# Side-chain changes in a minibinder for an iron-sulfur cluster assembly accessory protein

The target was an iron-sulfur cluster assembly accessory protein from Chromatiales.

Target sequence: MITLTPAAAAKIREAAQEAGVDEPRIRVAAQRALDGEFQYAFGFDDLGVQEHDFRFQSEGVEIVVSRDSMPLLDGATLDFVEIEPGDFRFIFLNPNDPSYVPPAEGGQGT

Starting minibinder: SDEELIEEVVEEARRNGLRVPFLTRNGEERFKVPKGSPEALDELRRVLRRLFREDPEYGRFVVNFMRELLRRRQ

Structure prediction before any mutation:
Amino acid sequence: MITLTPAAAAKIREAAQEAGVDEPRIRVAAQRALDGEFQYAFGFDDLGVQEHDFRFQSEGVEIVVSRDSMPLLDGATLDFVEIEPGDFRFIFLNPNDPSYVPPAEGGQGT
Amino acid sequence: SDEELIEEVVEEARRNGLRVPFLTRNGEERFKVPKGSPEALDELRRVLRRLFREDPEYGRFVVNFMRELLRRRQ
Repeated sequence: MITLTPAAAAKIREAAQEAGVDEPRIRVAAQRALDGEFQYAFGFDDLGVQEHDFRFQSEGVEIVVSRDSMPLLDGATLDFVEIEPGDFRFIFLNPNDPSYVPPAEGGQGT
Repeated sequence: SDEELIEEVVEEARRNGLRVPFLTRNGEERFKVPKGSPEALDELRRVLRRLFREDPEYGRFVVNFMRELLRRRQ
């Protein structure tokens, strides 16, 4: 299962509206680099779900993941956070990622 | 070559259109690539060149991901 925080979903829906997309669907992908580091990409997908894709829905956004990416992304959360004043970025909170540092709050808050 | 991969993605994006991806690399990178215009295609090229310059393995991952999205438009 892959989920979005409310902040990430809001940002994605905002971008979809600016692009004229009525029903946002994102495709999310991951791979392990040669040094073991996880690498991520995601973007809008309007081609339709393929037979082998995994489908999730979170916060009003449909999420599609290929069969090959799913083992790397299972349990991950996509968040949208302010890393510095005025500087926002998407991050993956992914327990499968060796570089992942769990948040100090620890788990599901509100 | 890296330039060859970039040119292939840009040409496919010109031909088929590209919706805006939000790209991230372990929380360090984000950017937005707008759909559609010659200016957007130039921006895409610039972004991809930067990604390849900073991390060629990630650049190749991003390019392959974008080609997958574009290839599915049949």

All structures and binding effects described here were computed, and would need confirmation by experiment.

## Glutamate 28 to arginine

The starting design served as the template. Its Glu28, in the second strand, only grazed the target's Arg89. Changing it to arginine appeared neutral for predicted binding, and the template was kept. Arg28 formed a salt bridge with the target's Glu37, but the binder's Arg30 now lay near the target's Arg89, and that repulsion may have offset the gain.

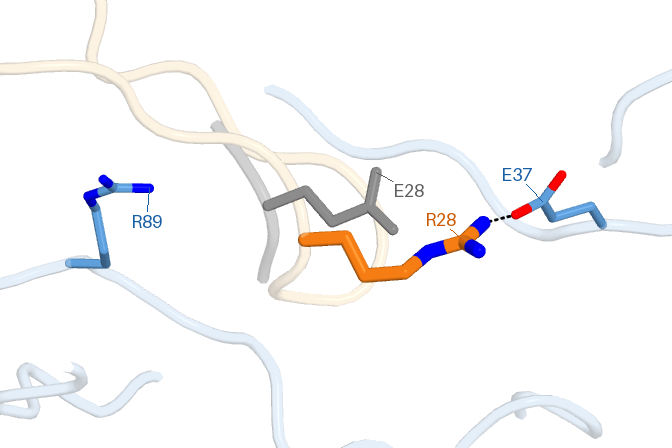
Glutamate 28 to arginine beside the target's Glu37 and Arg89, with the old side chain gray, the new one orange and target residues blue. Each close-up shows one of several predicted models, with close polar atoms joined by dashes; the text counts only contacts that most of the models share.

## Leucine 23 to isoleucine

Leu23, in the binder's first strand, brushed the target's Ala41 and Phe42. Isoleucine neither helped nor hurt modelled binding and was not adopted. It kept a light touch on Phe42, so one loosely engaged hydrophobic group had simply replaced another.

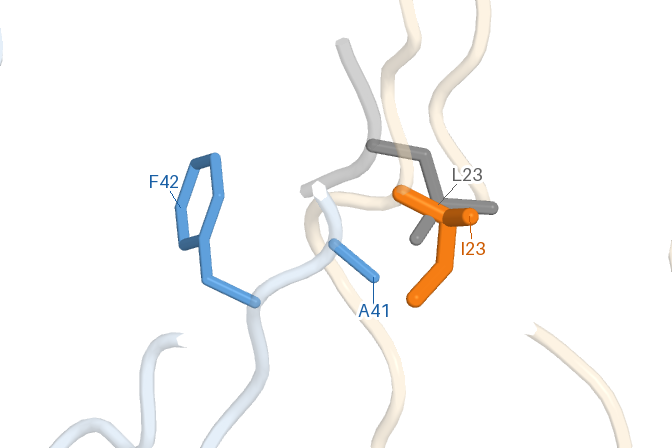
Leucine 23 to isoleucine, with the target's Ala41 and Phe42.

## Aspartate 55 to glutamate

The binder's loop residue Asp55 made marginal contact with the target's Gln39. For glutamate, the computed verdict was neutral, and the template stood. The longer side chain carried the same charge and engaged Gln39 no more closely.

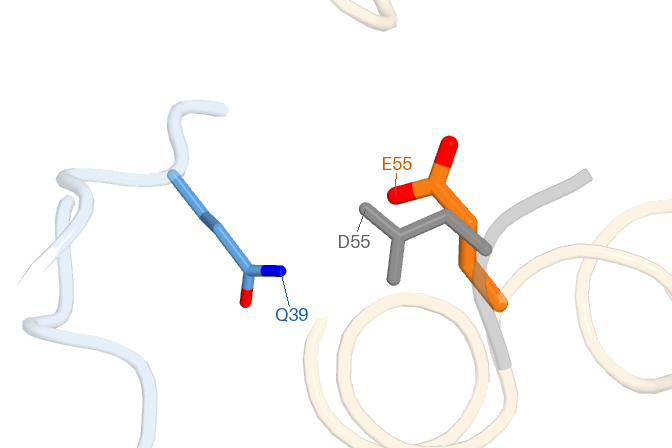
Aspartate 55 to glutamate, with the target's Gln39.

## Arginine 19 to asparagine

Arg19, in the binder's first strand, formed a salt bridge with the target's Asp46. With asparagine there, the predicted complex was about as tight, and the change was set aside. Asn19 rested against the target's Phe44 instead, suggesting that the ion pair was replaceable.

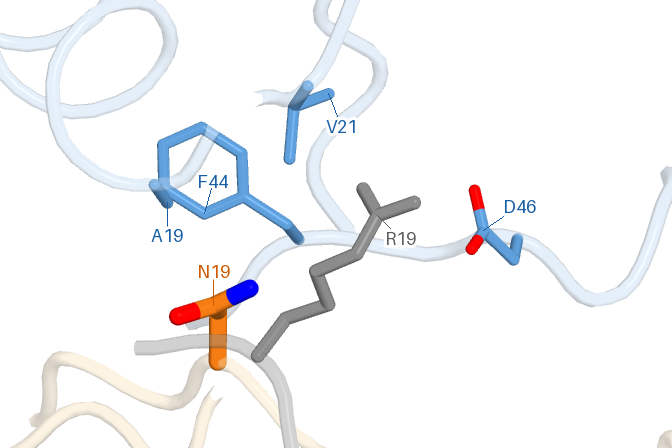
Arginine 19 to asparagine, with target residues including Phe44 and Asp46.

## Arginine 19 to phenylalanine, lysine 32 to histidine and leucine 69 to valine

This candidate altered the binder's Arg19, paired with the target's Asp46; its second-strand Lys32, paired with the target's Glu18; and Leu69, which lay in its third helix against the target's Arg27 and Asp45. By the model, recognition was probably left intact, and the template was unchanged.

Phe19 met the target's Ala19 and Phe44, His32 found no lasting partner, and the shorter Val69 only skimmed the surface. New nonpolar contact may have balanced the losses, or the salt bridges may have contributed little.

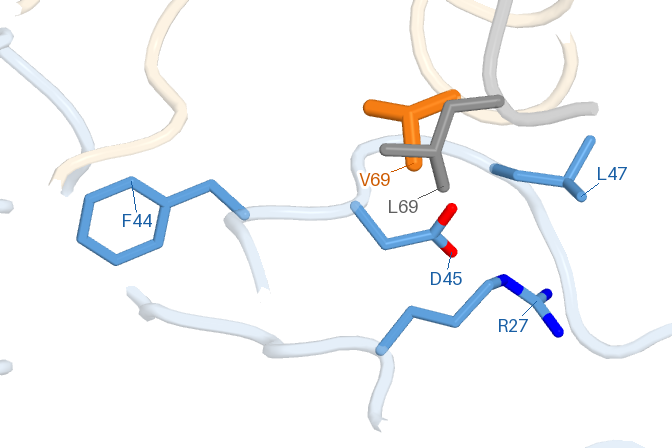
Leucine 69 to valine, with the target's Arg27, Phe44, Asp45 and Leu47.

## Proline 21 to tryptophan

Pro21, in the binder's first strand, scarcely reached the target's Gly43. Tryptophan appeared to boost predicted binding, and this candidate became the template.

The binder shifted its pose, and Trp21 settled against the target's Ala15, Phe42, Gly43, Phe44 and Phe90. Backbone hydrogen bonds now joined the binder's Arg19, Trp21 and Leu23 to the target's Phe44, Phe42 and Tyr40, respectively, while the binder's Phe22 lay on the target's Ala41. The likely benefit was twofold. Proline lacks the amide hydrogen used in strand pairing, so its removal could let the strands join, and the broad indole ring suited a patch rich in phenylalanine.

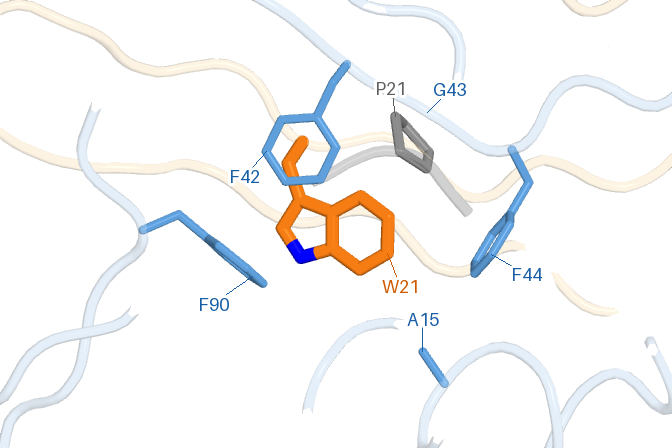
Proline 21 to tryptophan, with the target's Ala15, Phe42, Gly43, Phe44 and Phe90.

## Phenylalanine 65 to valine

Phe65, in the binder's third helix, covered the target's Arg27, Ala29, Ala41 and Phe42. Valine hurt modelled binding and was discarded.

Of those partners, Val65 reached only Ala29. The binder's Leu23 also lost its backbone bond to the target's Tyr40, and its Arg25 lost contact with the target's Asp35 and Glu37. The target's alanines offer little projecting bulk, so a large side chain was probably needed to span the gap and steady the neighboring strand.

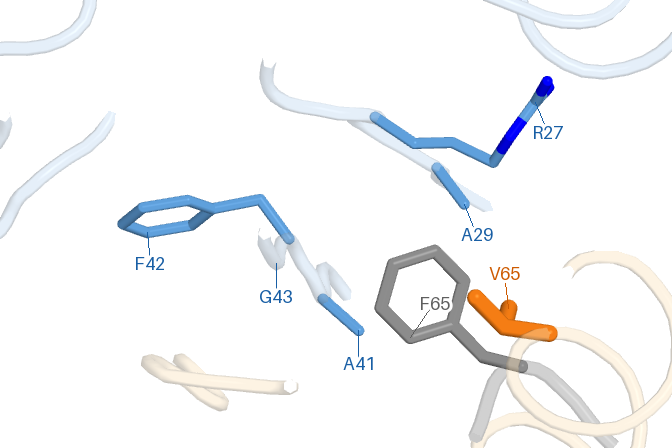
Phenylalanine 65 to valine, with the target's Arg27, Ala29, Ala41, Phe42 and Gly43.

## Valine 20 to glycine

The binder's Val20, next to Trp21, lightly touched the target's Phe42 and Gly43. The computed verdict on glycine was neutral, and valine stayed. Gly20 made similarly faint contact with the target's Gly43 and Phe44, implying that the side chain had added little.

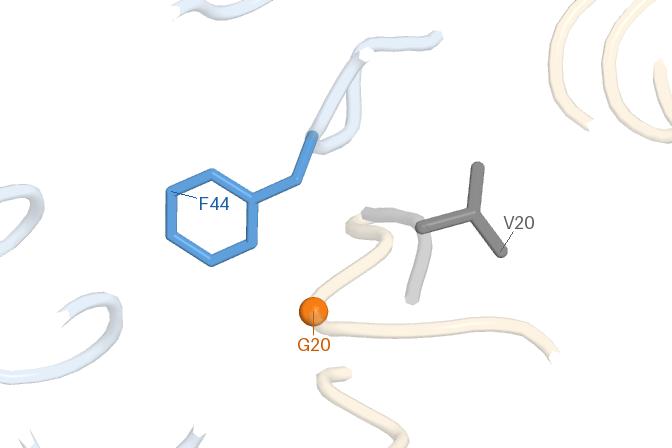
Valine 20 to glycine near the target's Phe44, with the old binder laid onto the new pose.

## Valine 20 to alanine, phenylalanine 61 to tyrosine and leucine 69 to phenylalanine

Besides the lightly engaged Val20, this candidate changed two residues of the binder's third helix. Phe61 lay across the target's Ala29, Ala30, Gln31, Tyr40 and Ala41, and Leu69 met the target's Arg27, Gly43 and Asp45.

With these changes, the predicted complex was far weaker, and the template was retained. No reliable binding arrangement emerged. Added bulk on the helix may have crowded the interface, but there were no dependable contacts to test that idea.

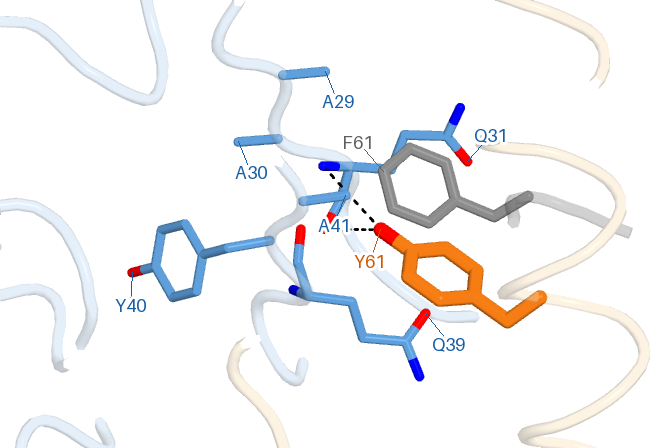
Phenylalanine 61 to tyrosine, with the target's Ala29, Ala30, Gln31, Gln39, Tyr40 and Ala41.

## Phenylalanine 22 to lysine, tyrosine 58 to phenylalanine and phenylalanine 61 to leucine

The binder's Phe22 rested on the target's Ala41, which Phe61 also covered. Tyr58, in the binder's third helix, leaned on the target's Gln39 and hydrogen-bonded to the backbone of its Tyr40.

The model indicated severely impaired recognition, and the candidate was dropped. It could not be placed on the target with confidence. Losing both rings over Ala41 while introducing a charge was a plausible cause, although no single change could be blamed.

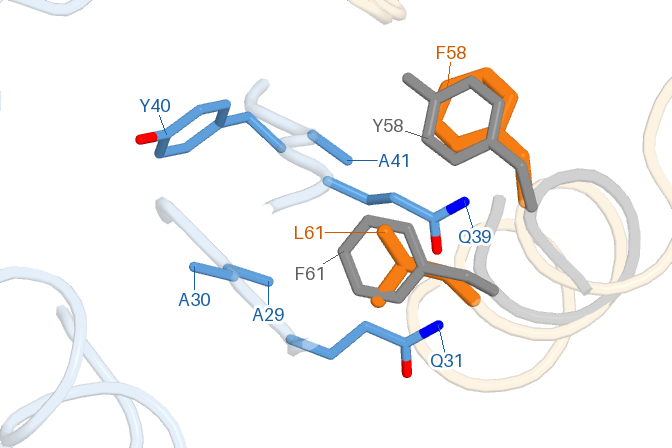
Phenylalanine 61 to leucine and tyrosine 58 to phenylalanine, with target residues including Ala29, Gln31, Gln39 and Ala41.

## Phenylalanine 61 to tyrosine

Here the binder's Phe61, spanning the target's strands around Ala29 and Ala41, was changed alone. Tyrosine appeared neutral for predicted binding and was not carried forward.

Tyr61 retained close contact only with the target's Gln31. Elsewhere, the binder's Arg25 gained a backbone hydrogen bond to the target's Glu37, while its Trp21 drew away from the target's Phe44, so gains and losses may have cancelled. Tyrosine alone therefore did not explain the earlier three-change result. Since position 20 had tolerated even glycine, suspicion fell on Phe69 or on the combination.

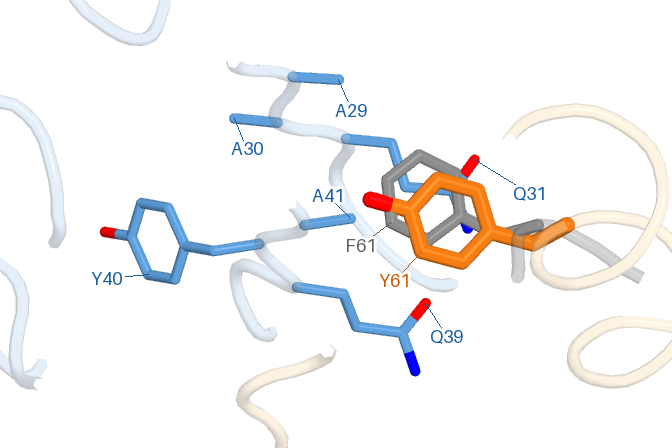
Phenylalanine 61 to tyrosine as a single change, with the target's Ala29, Ala30, Gln31, Gln39, Tyr40 and Ala41.

## Phenylalanine 22 to isoleucine, glycine 27 to glutamate and arginine 72 to asparagine

The binder's Phe22 lay on the target's Ala41, and its loop residue Gly27 grazed the target's Arg89. Arg72, beyond the third helix, touched the target's Leu47 and Gln50 and approached its like-charged Arg27.

Together the changes hurt modelled binding, and none was kept. Ile22 still met Ala41, but neither Glu27 nor Asn72 held the target, and the binder's Arg73 lost a salt bridge with the target's Asp46. A loosened binder tail or a stiffer loop could have been responsible.

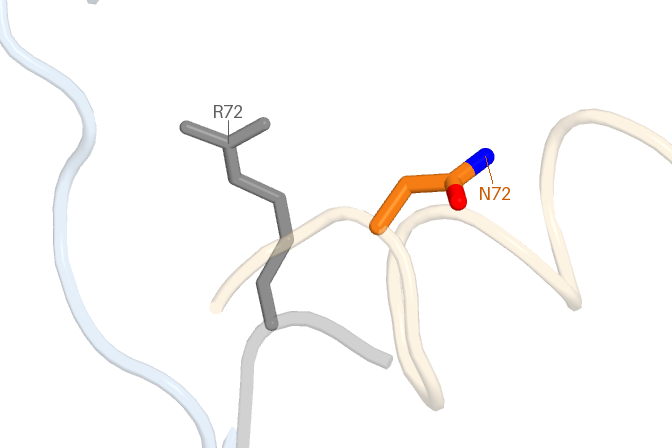
Arginine 72 to asparagine, with the old binder laid onto the new pose and no target residue near enough to draw.

## Phenylalanine 22 to leucine, glutamate 28 to aspartate and arginine 30 to histidine

Along with Phe22, which lay over the target's Ala41, this candidate changed the binder's second strand. Glu28 lay against the target's Arg89 and Phe90, hydrogen-bonding to the latter's backbone. Arg30 bonded to the backbone of the target's Phe88 but sat near its positively charged Lys11.

The computed verdict was neutral, leaving the template in place. Leu22 made only light contact, Asp28 kept only Arg89, and His30 disengaged. Relief of charge repulsion, and new contact between the binder's Leu23 and the target's Phe42, may have compensated.

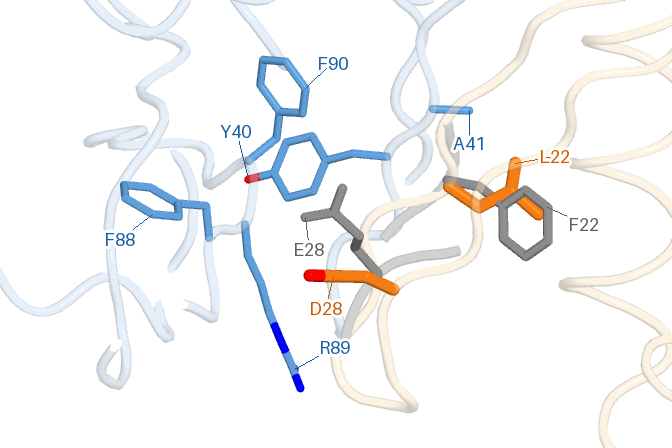
Glutamate 28 to aspartate and phenylalanine 22 to leucine, with the target's Tyr40, Ala41, Phe88, Arg89 and Phe90.

## Threonine 24 to serine, phenylalanine 31 to valine and tyrosine 58 to phenylalanine

The binder's Thr24 and Phe31, in its first and second strands, had no persistent target contacts. Its Tyr58 met the target's Gln39 and the backbone of Tyr40. With all three changed, the predicted complex was far tighter, and the candidate became the template.

Ser24 brushed the target's Glu37 and Gln39, Val31 remained out of contact, and Phe58 stayed on Gln39 without the hydrogen bond. The binder's Arg25 gained a backbone hydrogen bond to Glu37 and its Phe65 reached the target's Gly43, although its Asp55 approached the like-charged Glu37. These modest differences did not explain so large a gain. The binder may have settled into a better-fitting shape, but no change could be credited individually.

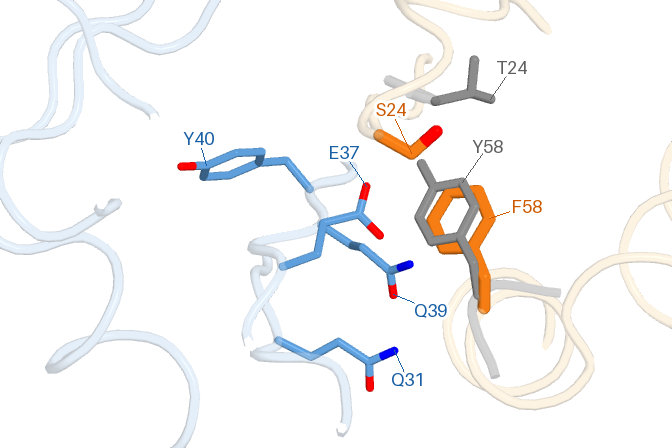
Tyrosine 58 to phenylalanine and threonine 24 to serine, with the target's Gln31, Glu37, Gln39 and Tyr40.

## Phenylalanine 22 to arginine, arginine 25 to lysine and phenylalanine 61 to valine

The binder's Phe22 and Phe61 again shared the target's Ala41, while its loop residue Arg25 formed salt bridges with the target's Asp35 and Glu37. By the model, these changes greatly impaired recognition, and they were rejected. No trustworthy complex was obtained. As before, a positive charge at position 22 accompanied loss of the ring at 61, which may have disrupted the nonpolar center, though Lys25 could also have contributed.

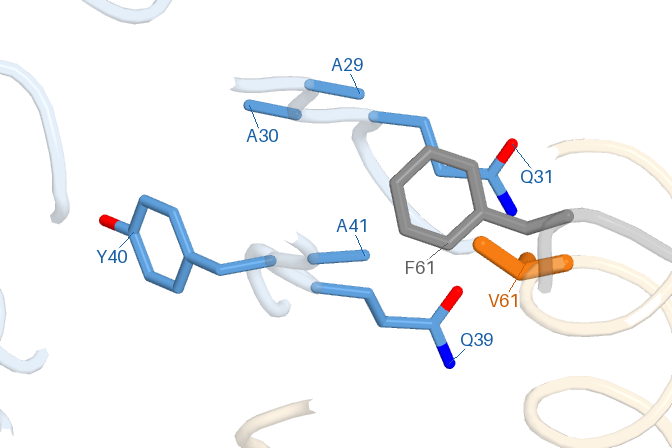
Phenylalanine 61 to valine, with the target's Ala29, Ala30, Gln31, Gln39, Tyr40 and Ala41.

## Phenylalanine 61 to histidine

The binder's Phe61 bridged two target strands, touching Ala29 through Gln31 and Gln39 through Ala41. Histidine appeared to compromise predicted binding, so phenylalanine stayed. His61 kept the other contacts but lost Tyr40 and Ala41. Because tyrosine had been tolerated despite losing contacts too, histidine's smaller, more polar ring was the likelier problem.

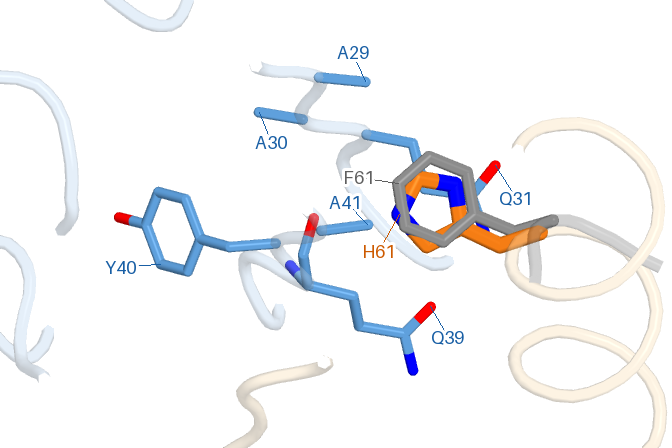
Phenylalanine 61 to histidine, with the target's Ala29, Ala30, Gln31, Gln39, Tyr40 and Ala41.

## Glutamate 68 to aspartate

Glu68, in the binder's third helix, lay against the target's Arg27 and formed a salt bridge with it. Aspartate neither helped nor hurt modelled binding, and glutamate was retained. The shorter Asp68 hardly reached Arg27, suggesting another dispensable ion pair.

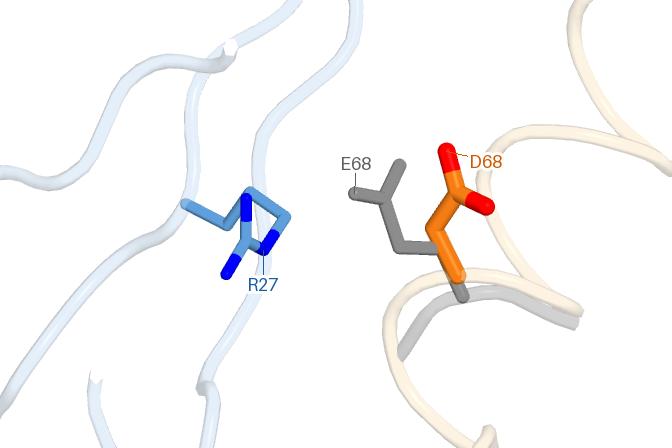
Glutamate 68 to aspartate, with the target's Arg27.

## Glutamate 57 to serine

Glu57, in the same binder helix, touched the target's Ala33 and made hydrogen bonds with its Gln31 and Leu34. The computed verdict on serine was neutral, and the template stood. Ser57 kept only a faint contact with Gln31, so these polar interactions probably gave little net benefit.

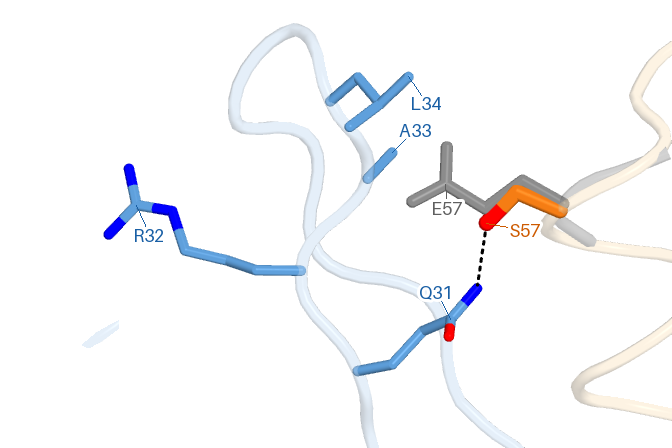
Glutamate 57 to serine, with the target's Gln31, Arg32, Ala33 and Leu34.

## The resulting design

The best design carried proline 21 to tryptophan, threonine 24 to serine, phenylalanine 31 to valine and tyrosine 58 to phenylalanine. It was predicted to bind far better than the starting design, with a confidently modelled interface.

Final minibinder: SDEELIEEVVEEARRNGLRVWFLSRNGEERVKVPKGSPEALDELRRVLRRLFREDPEFGRFVVNFMRELLRRRQ

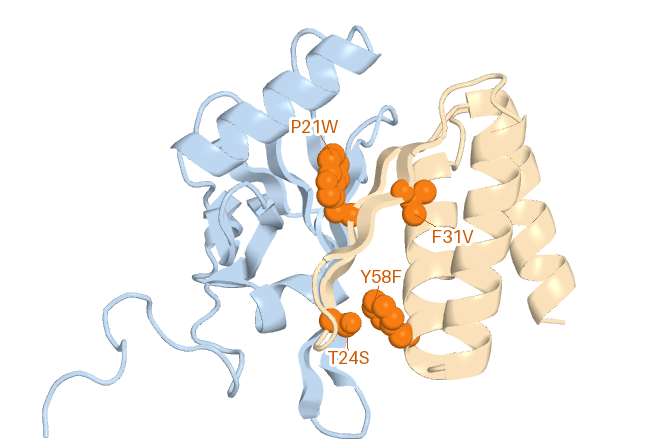
The final complex, with the target pale blue, the binder pale orange and the side chains that differ from the start as orange spheres.

## What the target wanted from a binder

The predictions favored a binder strand at positions 19 to 23, paired by its backbone with the target's Tyr40 to Phe44. Tryptophan at 21 supported that pairing and covered the target's phenylalanine-rich patch. On the binder's helix, they favored large aromatic side chains over the target's Ala29 and Ala41: phenylalanine at 65, and phenylalanine or tyrosine at 61. Ser24, Val31 and Phe58 were favored as a set.

Binder position 22 appeared best kept hydrophobic, and 69 aliphatic, although that evidence came from combined changes. Arg25 engaged the target's Asp35 and Glu37 but was never tested alone. Side-chain salt bridges and hydrogen bonds at binder positions 19, 57 and 68 could be given up individually at little predicted cost.

The predictions argued against proline in the pairing strand, valine at 65 and histidine at 61, and most strongly against combinations that put a positive charge at 22 while removing the ring at 61, or that enlarged both 61 and 69.